Nanobody design against a Chloroflexota DUF7718 domain-containing protein

Target, a DUF7718 domain-containing protein from Chloroflexota: MSETQFIVYLDEAQRNRYRHWHIWRFGEITGFLIQYEAFINEQWYPVVRYDATHGQPHRDVLHPDGSQSKEMYSYYNNAEVVTIGKQDIFRNWQQYRASFEREMER

Starting nanobody, numbered sequentially along the chain: QVQLQESGGGLVQAGGSLRLSCAASGRTDLIYIMGWYRQAPGKERELVATIYYGGSTKYADSVRGRFTIARDNAKNTVYLQMNSLNPEDTAVYYCNANSLSDEGEGPEEYWGQGTQVTVSS

All structures and effects on binding are computed, not measured, and may be mistaken.

Trial 1 changes K to N at position 58 in CDR2 and P to E at position 107 in CDR3. K58 lies against target E12, and P107 against target F6 and V8. What the pair does, in the prediction, is sharply reduce binding, so the starting design remains the template. No reliable pose emerges. A charge beside two hydrophobic residues is a plausible cause, as is the loss of a lysine near a glutamate.

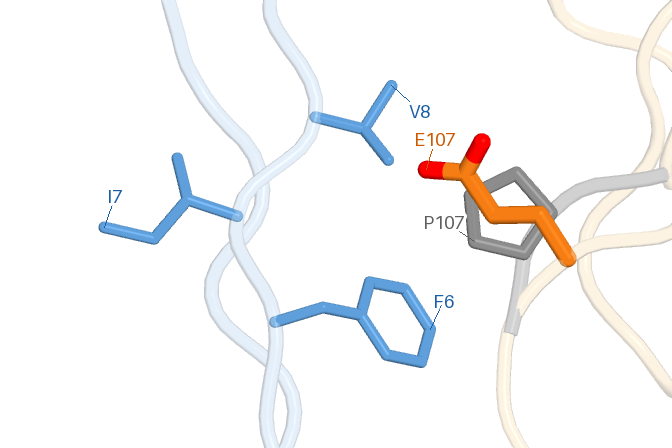
P to E at position 107, with the old side chain gray, the new one orange, and target F6, I7 and V8 blue. Only one of the repeated predictions is pictured each time, with dashes for its possible hydrogen bonds; the text counts only contacts that most of the models share.

Trial 2 changes Y to T at position 52, Y to R at 53, E to D at 105 and P to D at 107. In CDR2, Y52 covers target L10, D11 and E12, and Y53 meets target F90. In CDR3, E105 grazes target T4 and F6, near the P107 contact. This binder should bind far less avidly than the template and is dropped. Its placement is uncertain, perhaps because three ring side chains leave the interface at once.

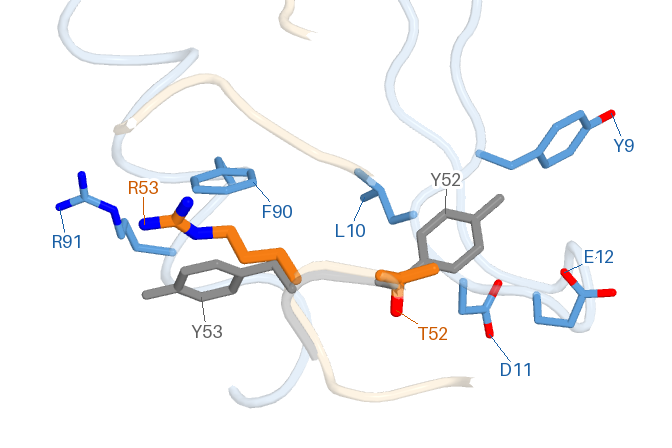
The mutations at positions 52 and 53, with target Y9 to E12, F90 and R91.

Trial 3 changes only Y to D at position 52, removing the ring that spans the target's L10 to E12 loop. Set against the template, the variant is predicted to be a much weaker binder and is not kept. It has no dependable pose. Aspartate probably covers too little of the loop and is repelled by target D11 and E12.

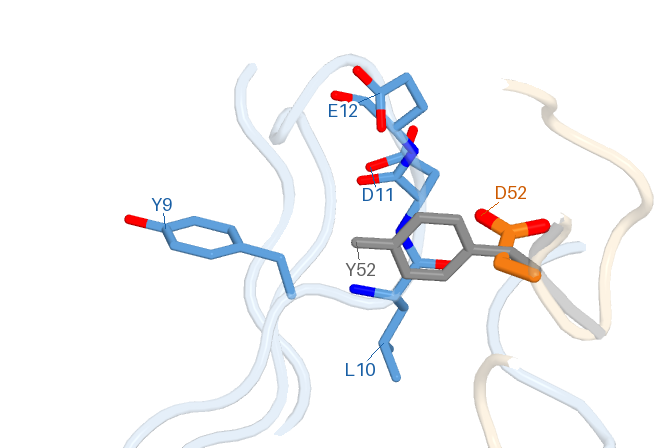
Y to D at position 52, beside target Y9, L10, D11 and E12.

Trial 4 changes I to F at position 31 in CDR1 and G to A at position 54 in CDR2. The old residues only brush target F90 and Q94, respectively. The computed effect is to boost binding, and the variant becomes the template. A54 now rests against target W93, while F31 makes no lasting contact. Binder Y52 also gains target Y9, and binder L100 gains target F90. A methyl group against tryptophan is the likelier source of the gain, though neither mutation is tried alone.

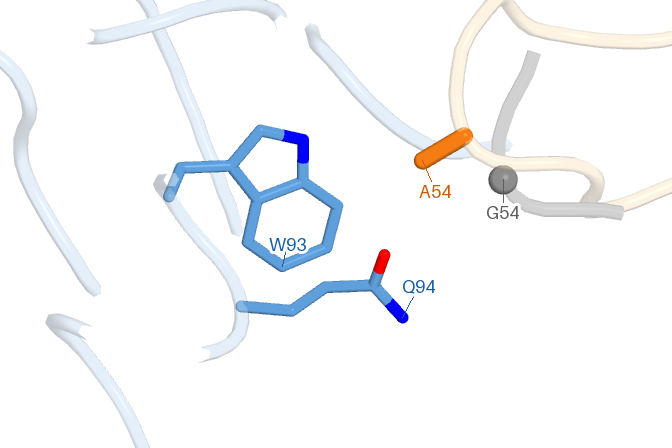
G to A at position 54, with target W93 and Q94.

Trial 5 changes Y to D at position 52 and L to N at position 100 in CDR3. Y52 lies along target Y9 to E12, and L100 sits among target F6, V8, Y18, K86 and F90. The binder with both is expected to bind far less avidly, and the template stays. No convincing complex is modelled. A polar amide seems ill suited to this largely hydrophobic patch, but D52 was already enough for a large drop in trial 3.

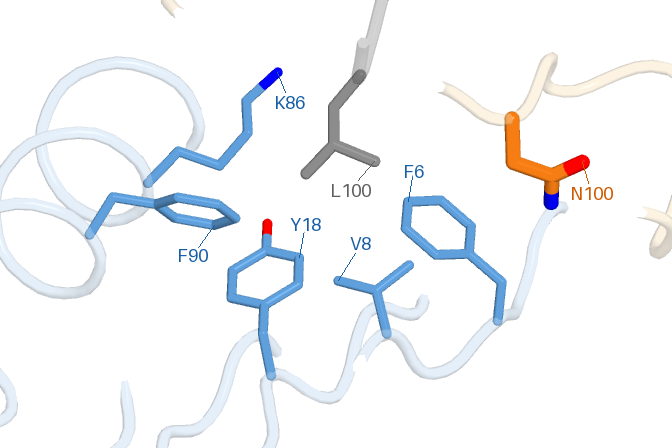
L to N at position 100, among target F6, V8, Y18, K86 and F90.

Trial 6 changes I to Y at position 33 in CDR1 and P to L at position 107. I33 has no regular contact with the target, and P107 leans on target F6. Against the template, this is a far weaker binder in the prediction and is set aside. The pose is unresolved. Leucine is hydrophobic, so proline's shape or rigidity may matter at 107, or tyrosine may be too bulky at 33.

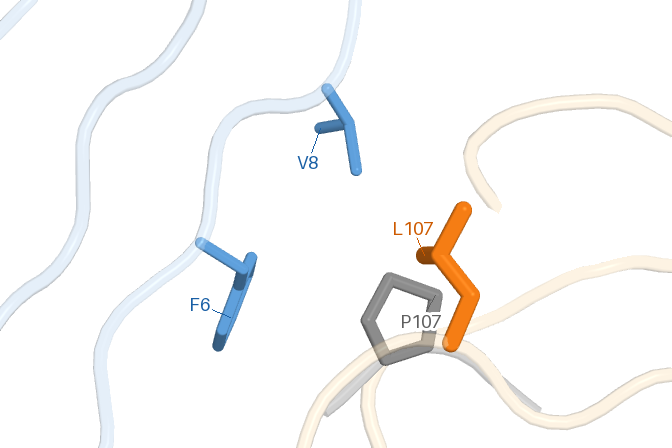
P to L at position 107, next to target F6 and V8.

Trial 7 makes four CDR3 mutations: N to Q at position 98, E to D at 105, P to E at 107 and E to D at 109. N98 and E109 make no sustained contact, E105 skims target T4, and P107 meets target F6. Together they are predicted to cut binding heavily and are discarded. Again the binder cannot be placed reliably. Three of the mutations are conservative, which points, without proof, to the lost proline.

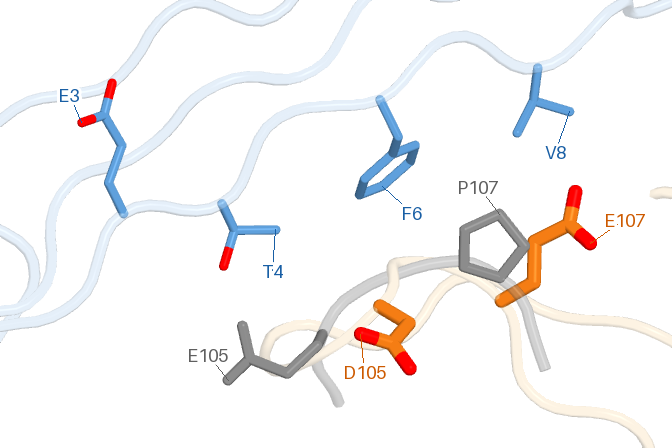
The mutations at positions 105 and 107, with target E3, T4, F6 and V8.

Trial 8 changes I to L at position 33, a residue with no consistent hold on the target. The binder with L33 should bind more avidly than the template and replaces it. Leucine has no consistent hold either, so the contacts do not explain the gain. It may fit better within the nanobody itself.

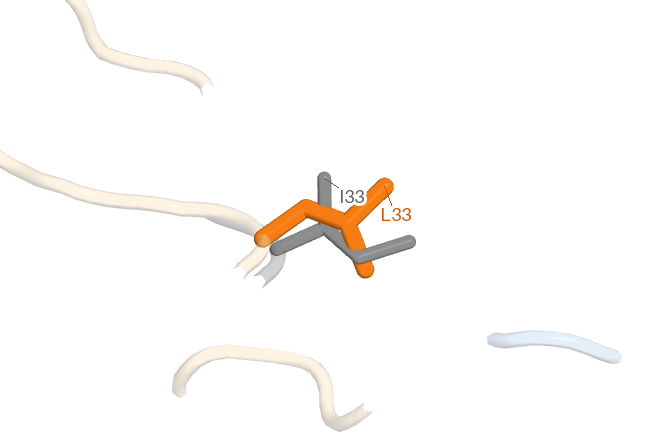
I to L at position 33, with no target residue near enough to draw.

Trial 9 changes Y to R at position 32 in CDR1 and E to P at position 105. Y32 lies against target V8 and F90, while E105 makes glancing contact with target T4 and F6. Compared with the template, the variant is a much weaker predicted binder and goes no further. It yields no trustworthy pose. Arginine likely suits this nonpolar surface less than an aromatic ring does, although proline could also distort CDR3.

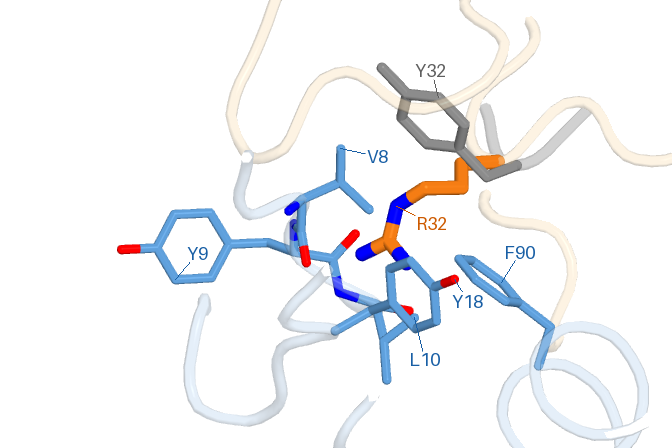
Y to R at position 32, with target V8, Y9, L10, Y18 and F90.

Trial 10 changes F to I at position 31, Y to I at 53, K to R at 58 and G to L at 104 in CDR3. F31 has no stable contact, Y53 lies on target F90 and R91, K58 meets target E12, and G104 grazes target H22. What the four do in the model is strengthen binding, and all are carried forward.

I53 now bridges target L10 and F90. L104 lies against target H22, W24 and I29, and its backbone hydrogen-bonds to target T4. I31 and R58 only brush target F90 and E12, respectively. Binder A54 gains a backbone-to-backbone hydrogen bond with target L10 and contact with target D11, and binder D29 hydrogen-bonds to target Q87. Binder Y52 loses target Y9, and binder D102 loses a salt bridge to target K86. The smaller residue at 53 may let CDR2 settle closer to the target's loop, but credit cannot be assigned among the four.

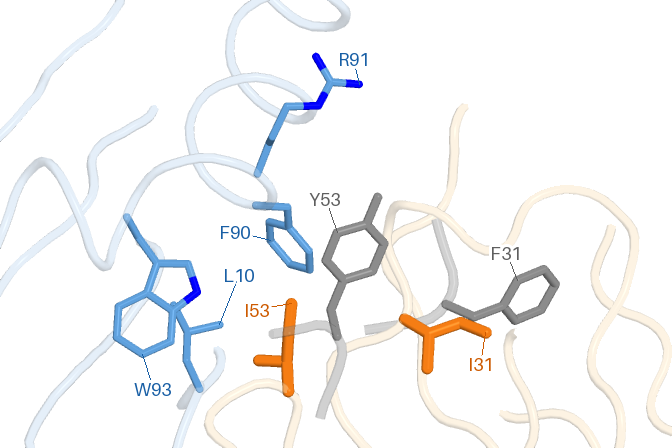
The mutations at positions 31 and 53, with target L10, F90, R91 and W93.

Trial 11 changes D to P at position 29 in CDR1 and L to H at position 104. D29 hydrogen-bonds to target Q87, and L104 engages target T4, H22, W24 and I29. This binder is expected to bind far less avidly than the template and is rejected. Neither new residue keeps a steady contact. Proline cannot make aspartate's side-chain hydrogen bond and may bend CDR1, though histidine could share the blame.

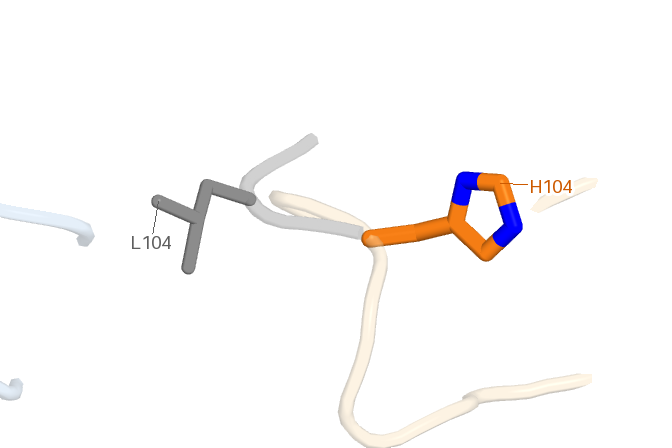
L to H at position 104, with no target residue close enough to show.

Trial 12 changes I to Y at position 53 and L to G at position 104, both starting residues. I53 spans target L10 and F90, and L104 sits by target H22, W24 and I29. Set against the template, the variant is a weaker binder by prediction, so the template holds. Y53 trades target L10 for R91, and G104 has no lasting contact. Binder A54 loses its hydrogen bond to target L10 and its contact with D11, and binder L100 loses target F90. New contacts from binder D29, L30 and R58 apparently do not compensate.

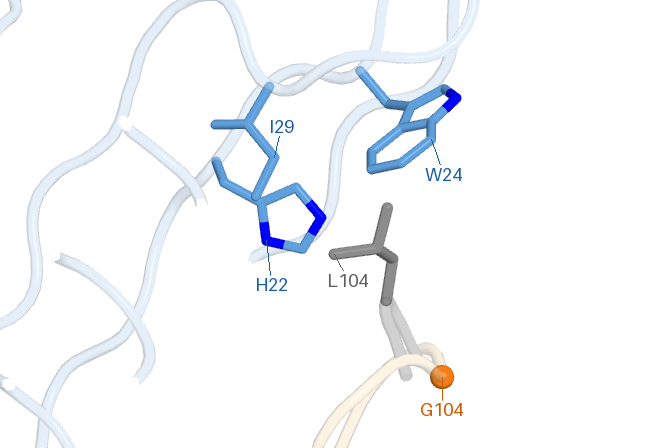
L to G at position 104, with target H22, W24 and I29.

Trial 13 changes A to S at position 54 and L to S at position 104. A54 has its backbone bond to target L10 and touches target D11 and W93, while L104 contacts target T4, H22, W24 and I29. The predicted effect is to boost binding, and this becomes the template. S54 keeps alanine's contacts and adds a second hydrogen bond to the backbone of target L10. S104 merely skims target T4 and H22. The added bond is the likely benefit, and leucine's hydrophobic contacts at 104 appear dispensable.

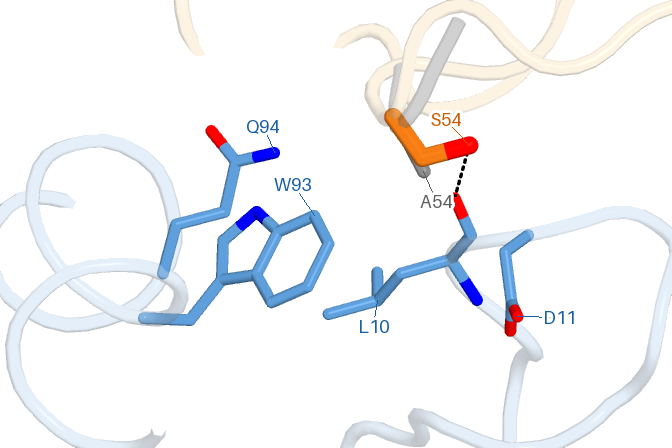
A to S at position 54, with target L10, D11, W93 and Q94.

Trial 14 changes I to Y at position 53 and S to G at position 104. I53 rests on target L10 and F90, and S104 lightly touches target T4 and H22. The binder with these should bind much less avidly than the template and is not adopted. Y53 keeps only target F90, and G104 grazes target T4. Binder S54 loses both hydrogen bonds to target L10 and its contact with D11, even as binder R58 gains a salt bridge to target E12 and binder L30 reaches target Q87. As in trial 12, tyrosine seems to hold CDR2 away from L10, though glycine at 104 accompanies it both times.

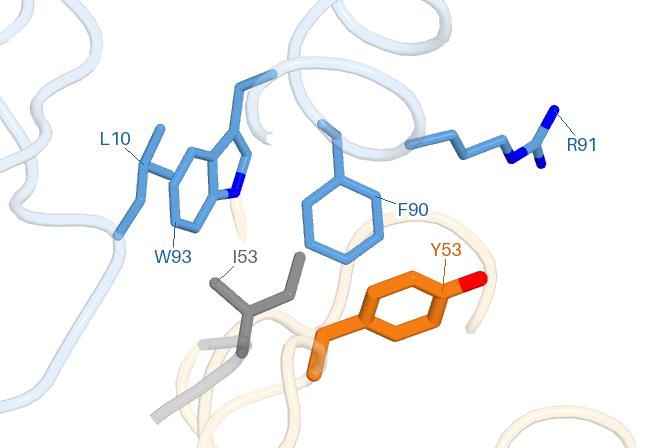
I to Y at position 53, with target L10, F90, R91 and W93.

Trial 15 changes I to Y at position 53 and P to D at position 107. The isoleucine contacts target L10 and F90, and the proline target F6 and V8. Beside the template, the variant is computed to be a far weaker binder and is dropped. No credible pose is found. Earlier designs dock with Y53, so aspartate at the hydrophobic F6 and V8 surface is the likelier reason the pose is lost.

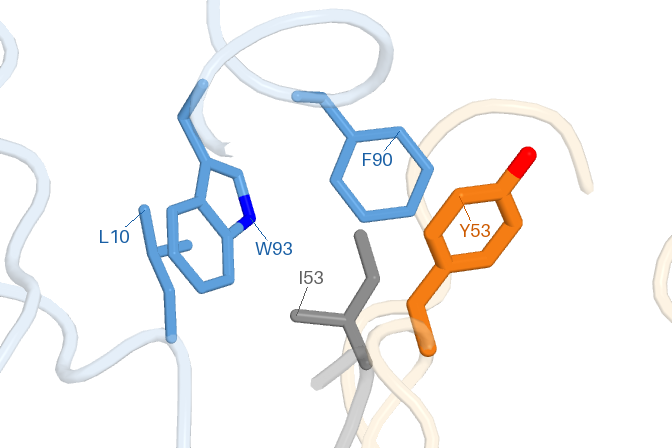
I to Y at position 53, near target L10, F90 and W93.

Trial 16 changes D to E at position 29 and S to G at position 56 in CDR2. D29 hydrogen-bonds to target Q87, and S56 to the backbone of target E12. What these mutations do is reduce predicted binding, leaving the template unchanged. E29 only brushes target Q87 and F90, and G56 only brushes E12. Both hydrogen bonds are gone, probably because glutamate is too long and glycine has no hydroxyl.

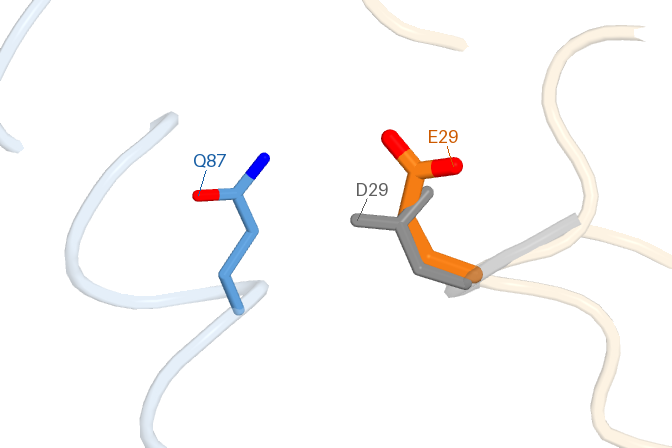
D to E at position 29, with target Q87.

The best design is the one from trial 13, predicted to bind far better than the start and with a well-defined interface. It carries I to L at position 33, Y to I at 53, G to S at 54, K to R at 58 and G to S at 104.

Final sequence: QVQLQESGGGLVQAGGSLRLSCAASGRTDLIYLMGWYRQAPGKERELVATIYISGSTRYADSVRGRFTIARDNAKNTVYLQMNSLNPEDTAVYYCNANSLSDESEGPEEYWGQGTQVTVSS

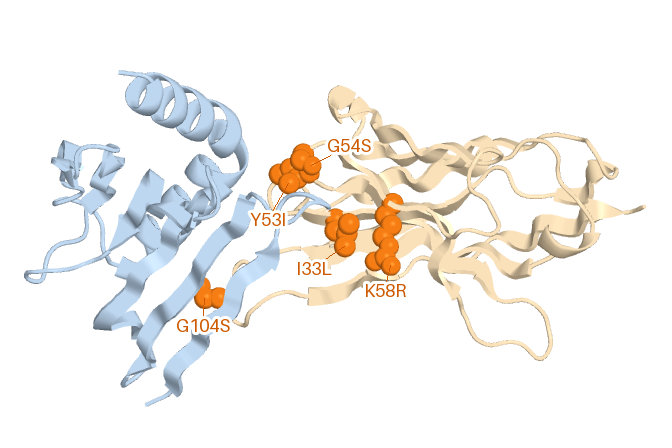
The final complex, with the target pale blue, the binder pale orange, and side chains that differ from the start as orange spheres.

The predictions favor nonpolar cover for the target surface formed by F6, V8, Y18 and F90, supplied by binder L30, Y32, L100 and P107. Along the target's L10 to E12 loop, they favor an aromatic ring at binder position 52, a compact hydrophobic residue at 53, and serines at 54 and 56 that hydrogen-bond to the target's backbone. Binder D29 and the backbone of S101 add hydrogen bonds to target Q87 and K86. Leucine is preferred at binder position 33 for reasons the contacts leave open, and 104 need not be large.

The clearest thing to avoid is aspartate at binder position 52. On the evidence of combined mutations, the predictions also disfavor replacing P107, putting charged or polar residues at 32 or 100, restoring tyrosine at 53, and giving up the hydrogen bonds at 29 and 56.